A glutamate on a β-strand sat at the center of this binding site, within reach of several residues of one nanobody loop. It belongs to the target, a DUF2188 domain-containing protein from Erythrobacteraceae. Nothing here was made or measured: all structures and binding effects are computed predictions.

Target sequence: MHQYCLVTRDAGGKQVAEIEFECLSIAGALDKAKTRLRGSKAELYEDGRPVCSMELVAHTGAWLIGSP

Starting nanobody: QVQLQESGGGLVQAGGSLRLSCAASGHTGLPFAMGWFRQAPGKEREFVGAISMAGLKTSYADSVKDRFTISRDNAKNTVYLEMNNLKPEDTAVYYCAAGLRLGSGYTSPSDYDYWGQGTQVTVSS

Predicted starting complex, target first:
Amino acid sequence: MHQYCLVTRDAGGKQVAEIEFECLSIAGALDKAKTRLRGSKAELYEDGRPVCSMELVAHTGAWLIGSP
Amino acid sequence: QVQLQESGGGLVQAGGSLRLSCAASGHTGLPFAMGWFRQAPGKEREFVGAISMAGLKTSYADSVKDRFTISRDNAKNTVYLEMNNLKPEDTAVYYCAAGLRLGSGYTSPSDYDYWGQGTQVTVSS
Repeated sequence: MHQYCLVTRDAGGKQVAEIEFECLSIAGALDKAKTRLRGSKAELYEDGRPVCSMELVAHTGAWLIGSP
Repeated sequence: QVQLQESGGGLVQAGGSLRLSCAASGHTGLPFAMGWFRQAPGKEREFVGAISMAGLKTSYADSVKDRFTISRDNAKNTVYLEMNNLKPEDTAVYYCAAGLRLGSGYTSPSDYDYWGQGTQVTVSS
């Protein structure tokens, strides 16, 4: 069981949400995170370490998952 | 393995201001919470305030609300306590604490995994 934190930001870089939860794996954590995405950018932390980034792709409504 | 080092304590007159710093070091990620506690002689350690990892959630003891402000700088892995309008009853050793586990409110010492050695704050009348 790992402890996750999802931090979301708007286009100006202002942090808009901080959501904490537990999951067995990053795959499960990403499934939980995708229903919580807000703003334009997000970072996912596992046990306090950044493990991936997410960015809203302009004009598509889709989120691109990348390295931290 | 996290080490916490407080600084900024000292002697200050009532009504004055003081800024405490707490730097975290060691191999670890960002703590899910950083907290401040204080202990006066003969008393139990009491909660002062806490701040979440991203800083969006803060809490304060009623006795310090509106006078103390917690902030953090994650690039420096440092938490601050800005204390304004200090009173003699604020005299205590102030402790920084780091919580690496998800907690319910971070107001109890048991919510924290690592502690600093403390810094003395003395407020004279």

Numbering runs sequentially along each chain, without an antibody scheme. That glutamate, Glu18, formed hydrogen bonds with the nanobody's CDR2, while CDR1 met the target around Gln3 and Gly48, and CDR3 reached Gln3 and Glu20 through Glu22. Each candidate carried one or two nanobody substitutions and was compared with the reference, the best design up to that point.

Leu30Lys altered a CDR1 residue whose backbone hydrogen-bonded to that of the target's Gly48. The candidate was expected to be a weaker binder, and it could not be placed reliably. Lysine can make the same backbone bond, so leucine's nonpolar side chain probably mattered too.

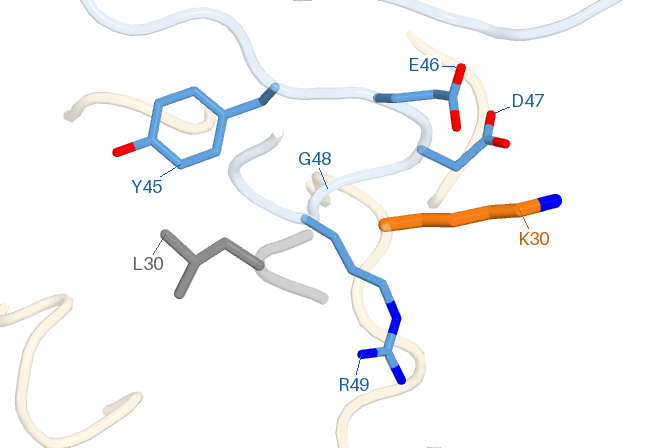
Leu30Lys overlaid on the earlier pose near target Tyr45 and Gly48, with the old side chain gray, the new one orange and target residues blue. The close-ups each come from a single predicted structure, whose polar contacts are dashed; the text follows the consensus of the predictions, so the two can differ.

Phe32Val shrank a CDR1 side chain that rested against the target's Gln3 and Tyr4. This was predicted to impair binding, and the pose became uncertain. Short, β-branched valine may not reach that strand.

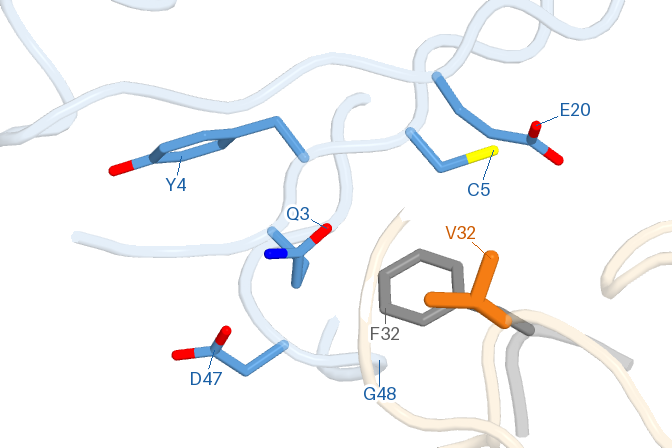
Phe32Val with target Gln3, Tyr4, Cys5 and Glu20.

Ala54Arg+Leu56His changed CDR2 twice. Ala54 had nestled against the target's Val7 and Glu18, bonding to the latter through its backbone, and Leu56 had lain along Gln15, Ala17 and Glu18. The result was a predicted loss with no dependable pose. Arginine may have crowded the site or histidine may have fitted poorly; their effects could not be separated.

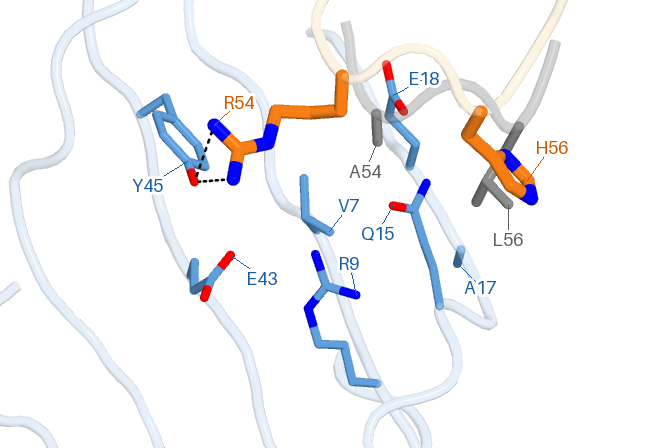
Ala54Arg+Leu56His with target Val7, Gln15, Ala17 and Glu18.

Ser52Lys replaced a CDR2 serine that hydrogen-bonded to the target's Glu18. It was predicted to destabilize the complex, leaving the binding geometry unclear. Lysine complements glutamate's charge, but was probably too long for a gap that serine bridged.

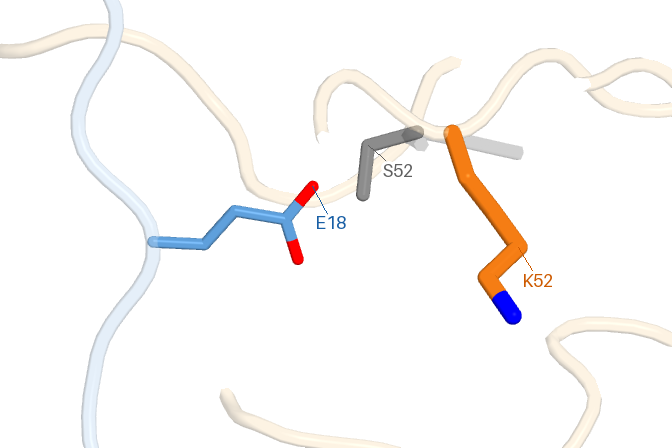
Ser52Lys beside target Glu18.

Ser52Phe exchanged the same hydrogen-bonding hydroxyl for an aromatic ring. This too was expected to be a weaker binder, without a trustworthy pose. Both results suggested a need for something small and polar here.

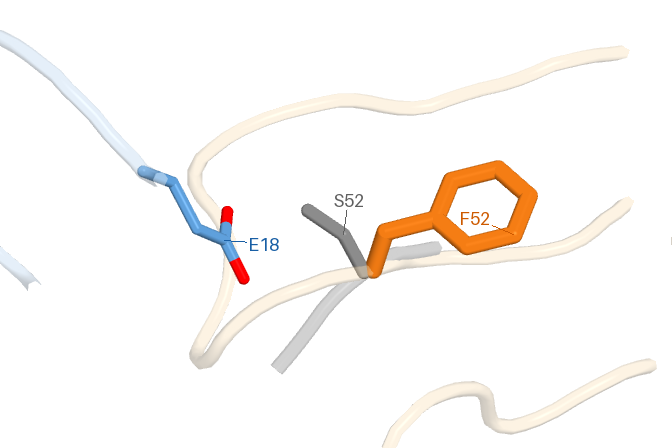
Ser52Phe overlaid on the earlier pose beside target Glu18.

Gly29Arg+Leu102Arg put arginines in CDR1 and CDR3. Gly29 had only grazed the target's Asp47, Gly48 and Arg49, whereas Leu102 had bonded to Gln3 through its backbone and leaned on Gln3, Glu20, Phe21 and Glu22. The pair was predicted to impair binding, and no clear pose emerged. The nearby acids apparently did not compensate for losing glycine's flexibility, leucine's fit, or both.

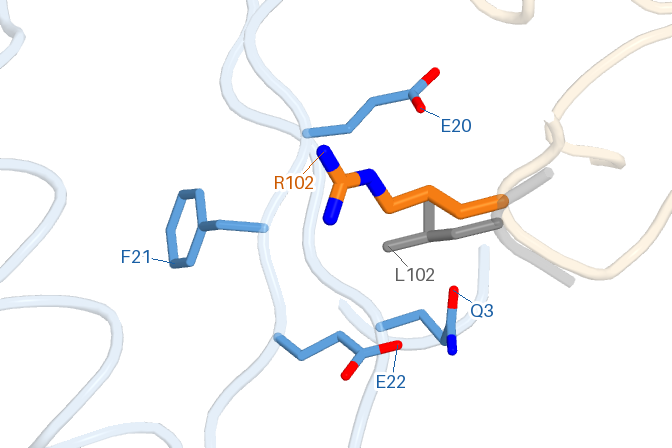
Leu102Arg with target Gln3, Glu20, Phe21 and Glu22.

Thr28Glu+Leu56Lys charged two positions: Thr28 in CDR1, which brushed the target's Arg49, and Leu56, which covered Gln15, Ala17 and Glu18. The outcome was a predicted loss and an unreliable pose. Each new charge had an opposite one nearby, but either may have cost more in shed water than it gained by pairing.

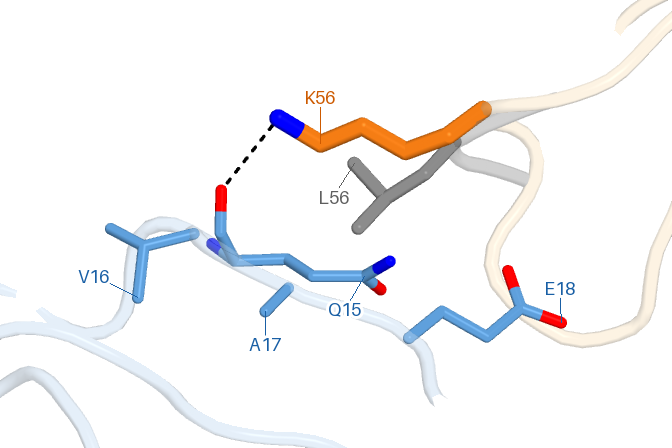
Leu56Lys with target Gln15 through Glu18.

Ala54Pro put a ring where alanine touched the target's Val7 and made a backbone hydrogen bond to Glu18. The candidate was expected to be a weaker binder and found no convincing placement. Proline lacks an amide hydrogen and restricts the backbone, which likely disrupted that bond.

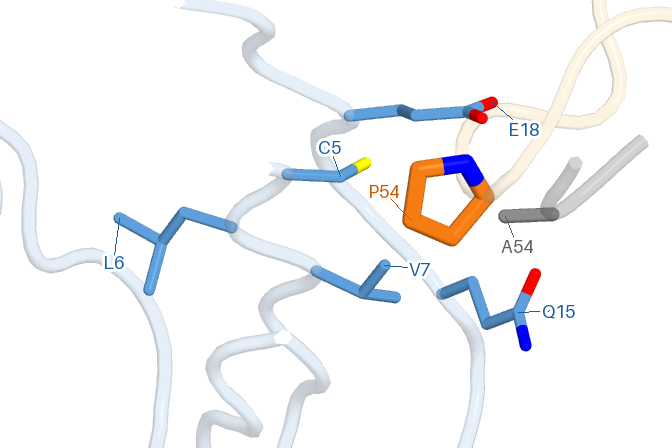
Ala54Pro overlaid on the earlier pose near target Val7, Gln15 and Glu18.

Met53Leu changed a CDR2 residue that pressed against the target's Cys5 and Tyr45 and bonded to Glu18 through its backbone. It was predicted to improve binding and became the reference. Leu53 kept the hydrogen bond and the Tyr45 contact but lost Cys5, so added contacts did not explain the gain. Perhaps the less flexible leucine paid a smaller price for being held still.

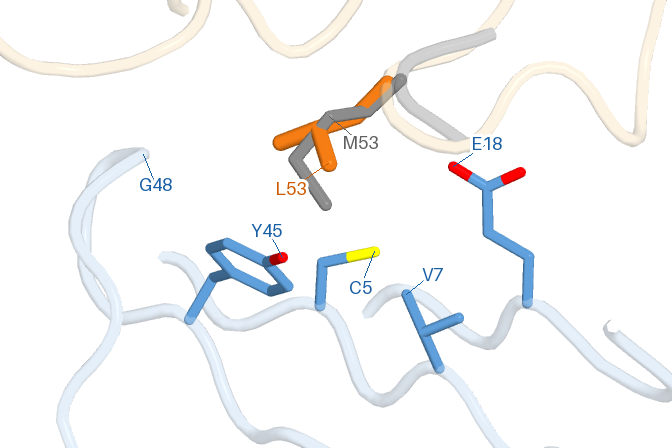
Met53Leu with target Cys5, Glu18 and Tyr45.

Ala54Gln lengthened the small side chain beside the target's Val7 and Glu18. This was predicted to destabilize the complex, and the pose was left in doubt. Glutamine retains the amide hydrogen that proline lacks, which suggested that space was also limiting.

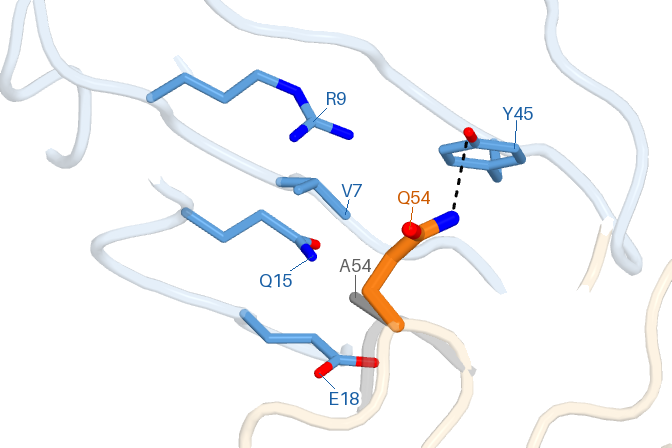
Ala54Gln with target Val7, Gln15 and Glu18.

Gly55Phe added a ring at a CDR2 position that only skimmed the target's Glu18. A large predicted loss followed, with no credible pose. Glycine may allow a turn that other residues resist, or the ring may simply have had no room.

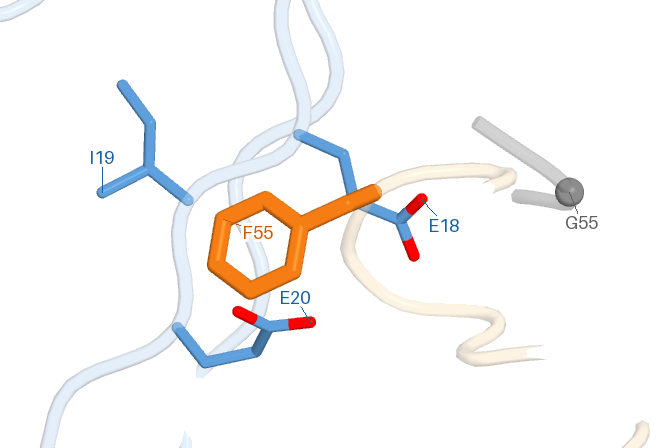
Gly55Phe overlaid on the earlier pose near target Glu18, Ile19 and Glu20.

Leu56Met unbranched the side chain lying along the target's Gln15, Ala17 and Glu18, at a position that by now also made a backbone hydrogen bond to Glu18. The candidate was expected to be a stronger binder and took over as the reference. Met56 kept all of this and added Val16, while Leu53 picked up Cys5. A slender, flexible chain probably followed the strand more closely.

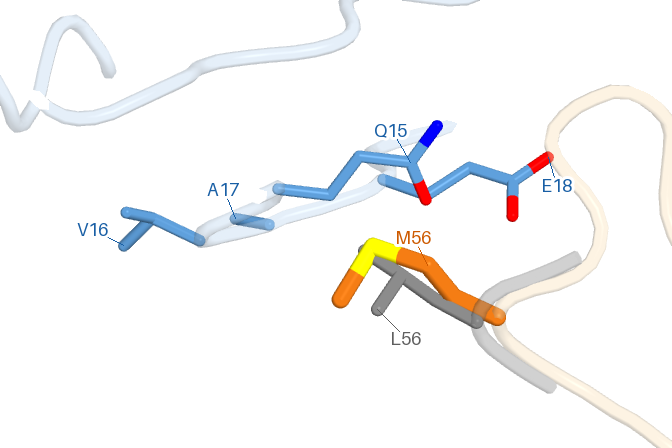
Leu56Met with target Gln15 through Glu18.

Met56Tyr placed an aromatic ring where methionine spanned the target's Gln15 through Glu18. It was predicted to impair binding. Tyr56 touched only Gln15 and lost the backbone bond to Glu18, suggesting that the rigid ring could not lie along the strand.

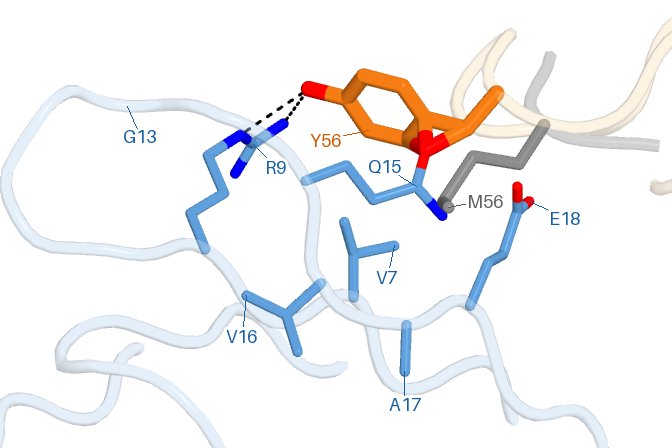
Met56Tyr with target Gln15 through Glu18.

Leu30Thr shortened a residue that both rested on the target's Gly48 and shared a backbone hydrogen bond with it. This was predicted to destabilize the complex severely, and no reliable pose remained. As with lysine, a more polar side chain seemed a poor replacement for leucine's greasy surface.

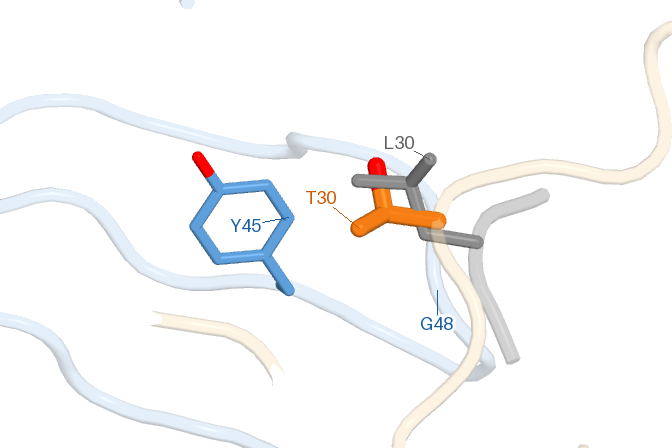
Leu30Thr with target Tyr45 and Gly48.

Phe32Leu+Ser104Asp combined changes in CDR1 and CDR3. In the reference, Phe32 contacted the target's Gln3, Tyr4, Cys5 and Glu20, while Ser104 had no consistent partner. The candidate was expected to be a much stronger binder and became the new reference. Leu32 only grazed those same residues and Asp104 had no consistent partner either, so the contacts did not explain the gain. Leucine may have eased crowding while retaining more reach than valine, or aspartate may have steadied CDR3; neither was tried alone.

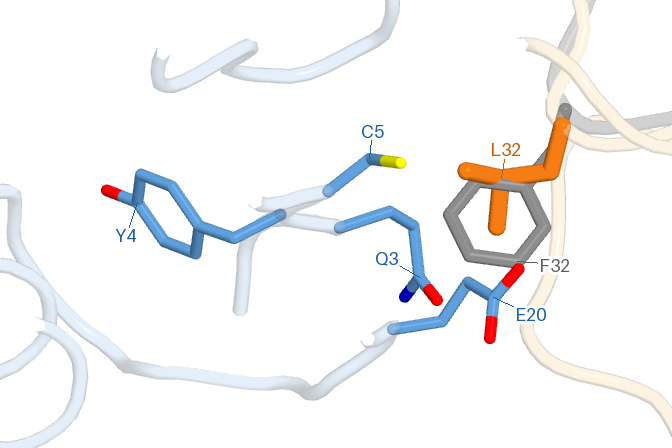
Phe32Leu with target Gln3, Tyr4, Cys5 and Glu20.

Ala54Asn+Arg101Thr altered CDR2 and CDR3. Ala54 sat against the target's Val7 and Glu18, with backbone bonds to Gln15 and Glu18, while Arg101 lightly touched Gln3. The pair was predicted to impair binding sharply and gave no dependable pose. Crowding at position 54 would fit the earlier results, though losing the arginine may have contributed.

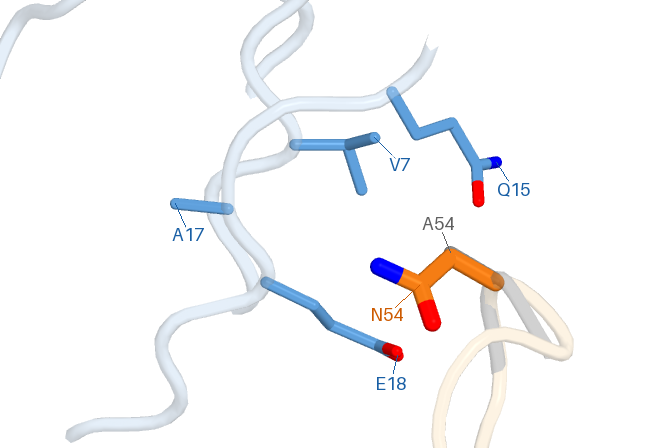
Ala54Asn overlaid on the earlier pose near target Val7, Gln15 and Glu18.

Leu100Ile moved the branch point of a CDR3 side chain that just reached the target's Gln3. Predicted binding was essentially unchanged, and the reference stayed. Ile100 made the same faint contact, as might be expected for a conservative swap at the interface's edge.

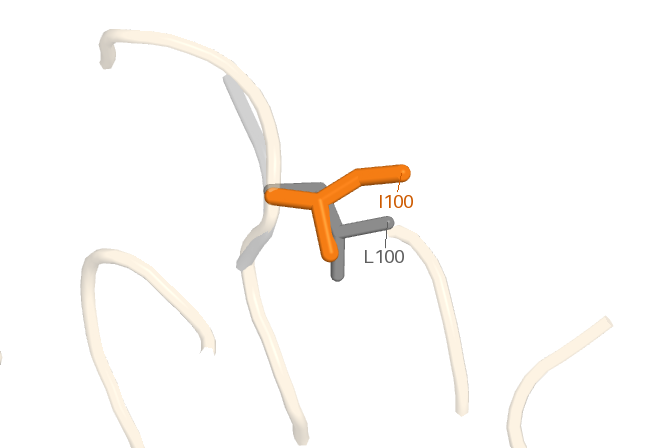
Leu100Ile, with no target residue close enough to be drawn.

The best design overall carried Phe32Leu+Met53Leu+Leu56Met+Ser104Asp. It was expected to be a much stronger binder than the starting nanobody, and its interface was modelled with confidence.

Final nanobody: QVQLQESGGGLVQAGGSLRLSCAASGHTGLPLAMGWFRQAPGKEREFVGAISLAGMKTSYADSVKDRFTISRDNAKNTVYLEMNNLKPEDTAVYYCAAGLRLGDGYTSPSDYDYWGQGTQVTVSS

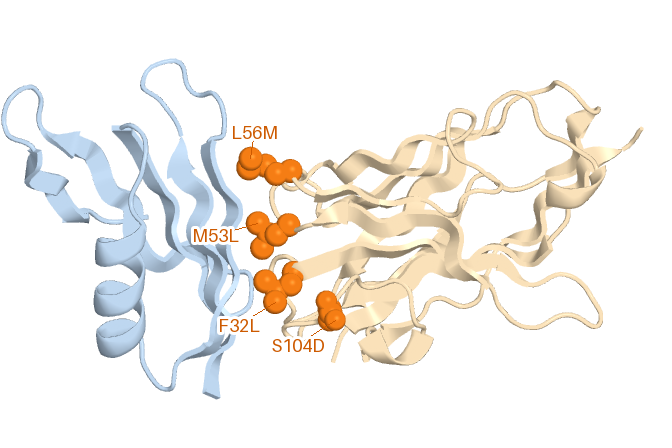
The final complex, with the target pale blue, the nanobody pale orange and the changed side chains as orange spheres.

For this target, the predictions favor a CDR2 fitted closely around Glu18, with hydrogen bonds from Ser52 and the backbones of residues 53, 54 and 56. That fit seems to need small residues at 52, 54 and 55 (serine, alanine and glycine), leucine at 53 against the target's Cys5 and Tyr45, and flexible methionine at 56 along Gln15 through Glu18. The nanobody's Lys57, never varied, bonded to the backbone of Glu18 and formed a salt bridge with Glu20.

On the flanks, they favor keeping Leu30 against the target's Tyr45 and Gly48, and Leu102 bonded to Gln3 and resting on Glu20 and Glu22. Leu32 and Asp104 are supported only as a pair. The predictions argue against bulk or proline at the small CDR2 positions, tyrosine at 56, polar side chains at 30 and valine at 32. Although the site is rich in acids, every candidate that added a lysine or arginine was a predicted loss, so close fit looks a better guide here than opposite charge.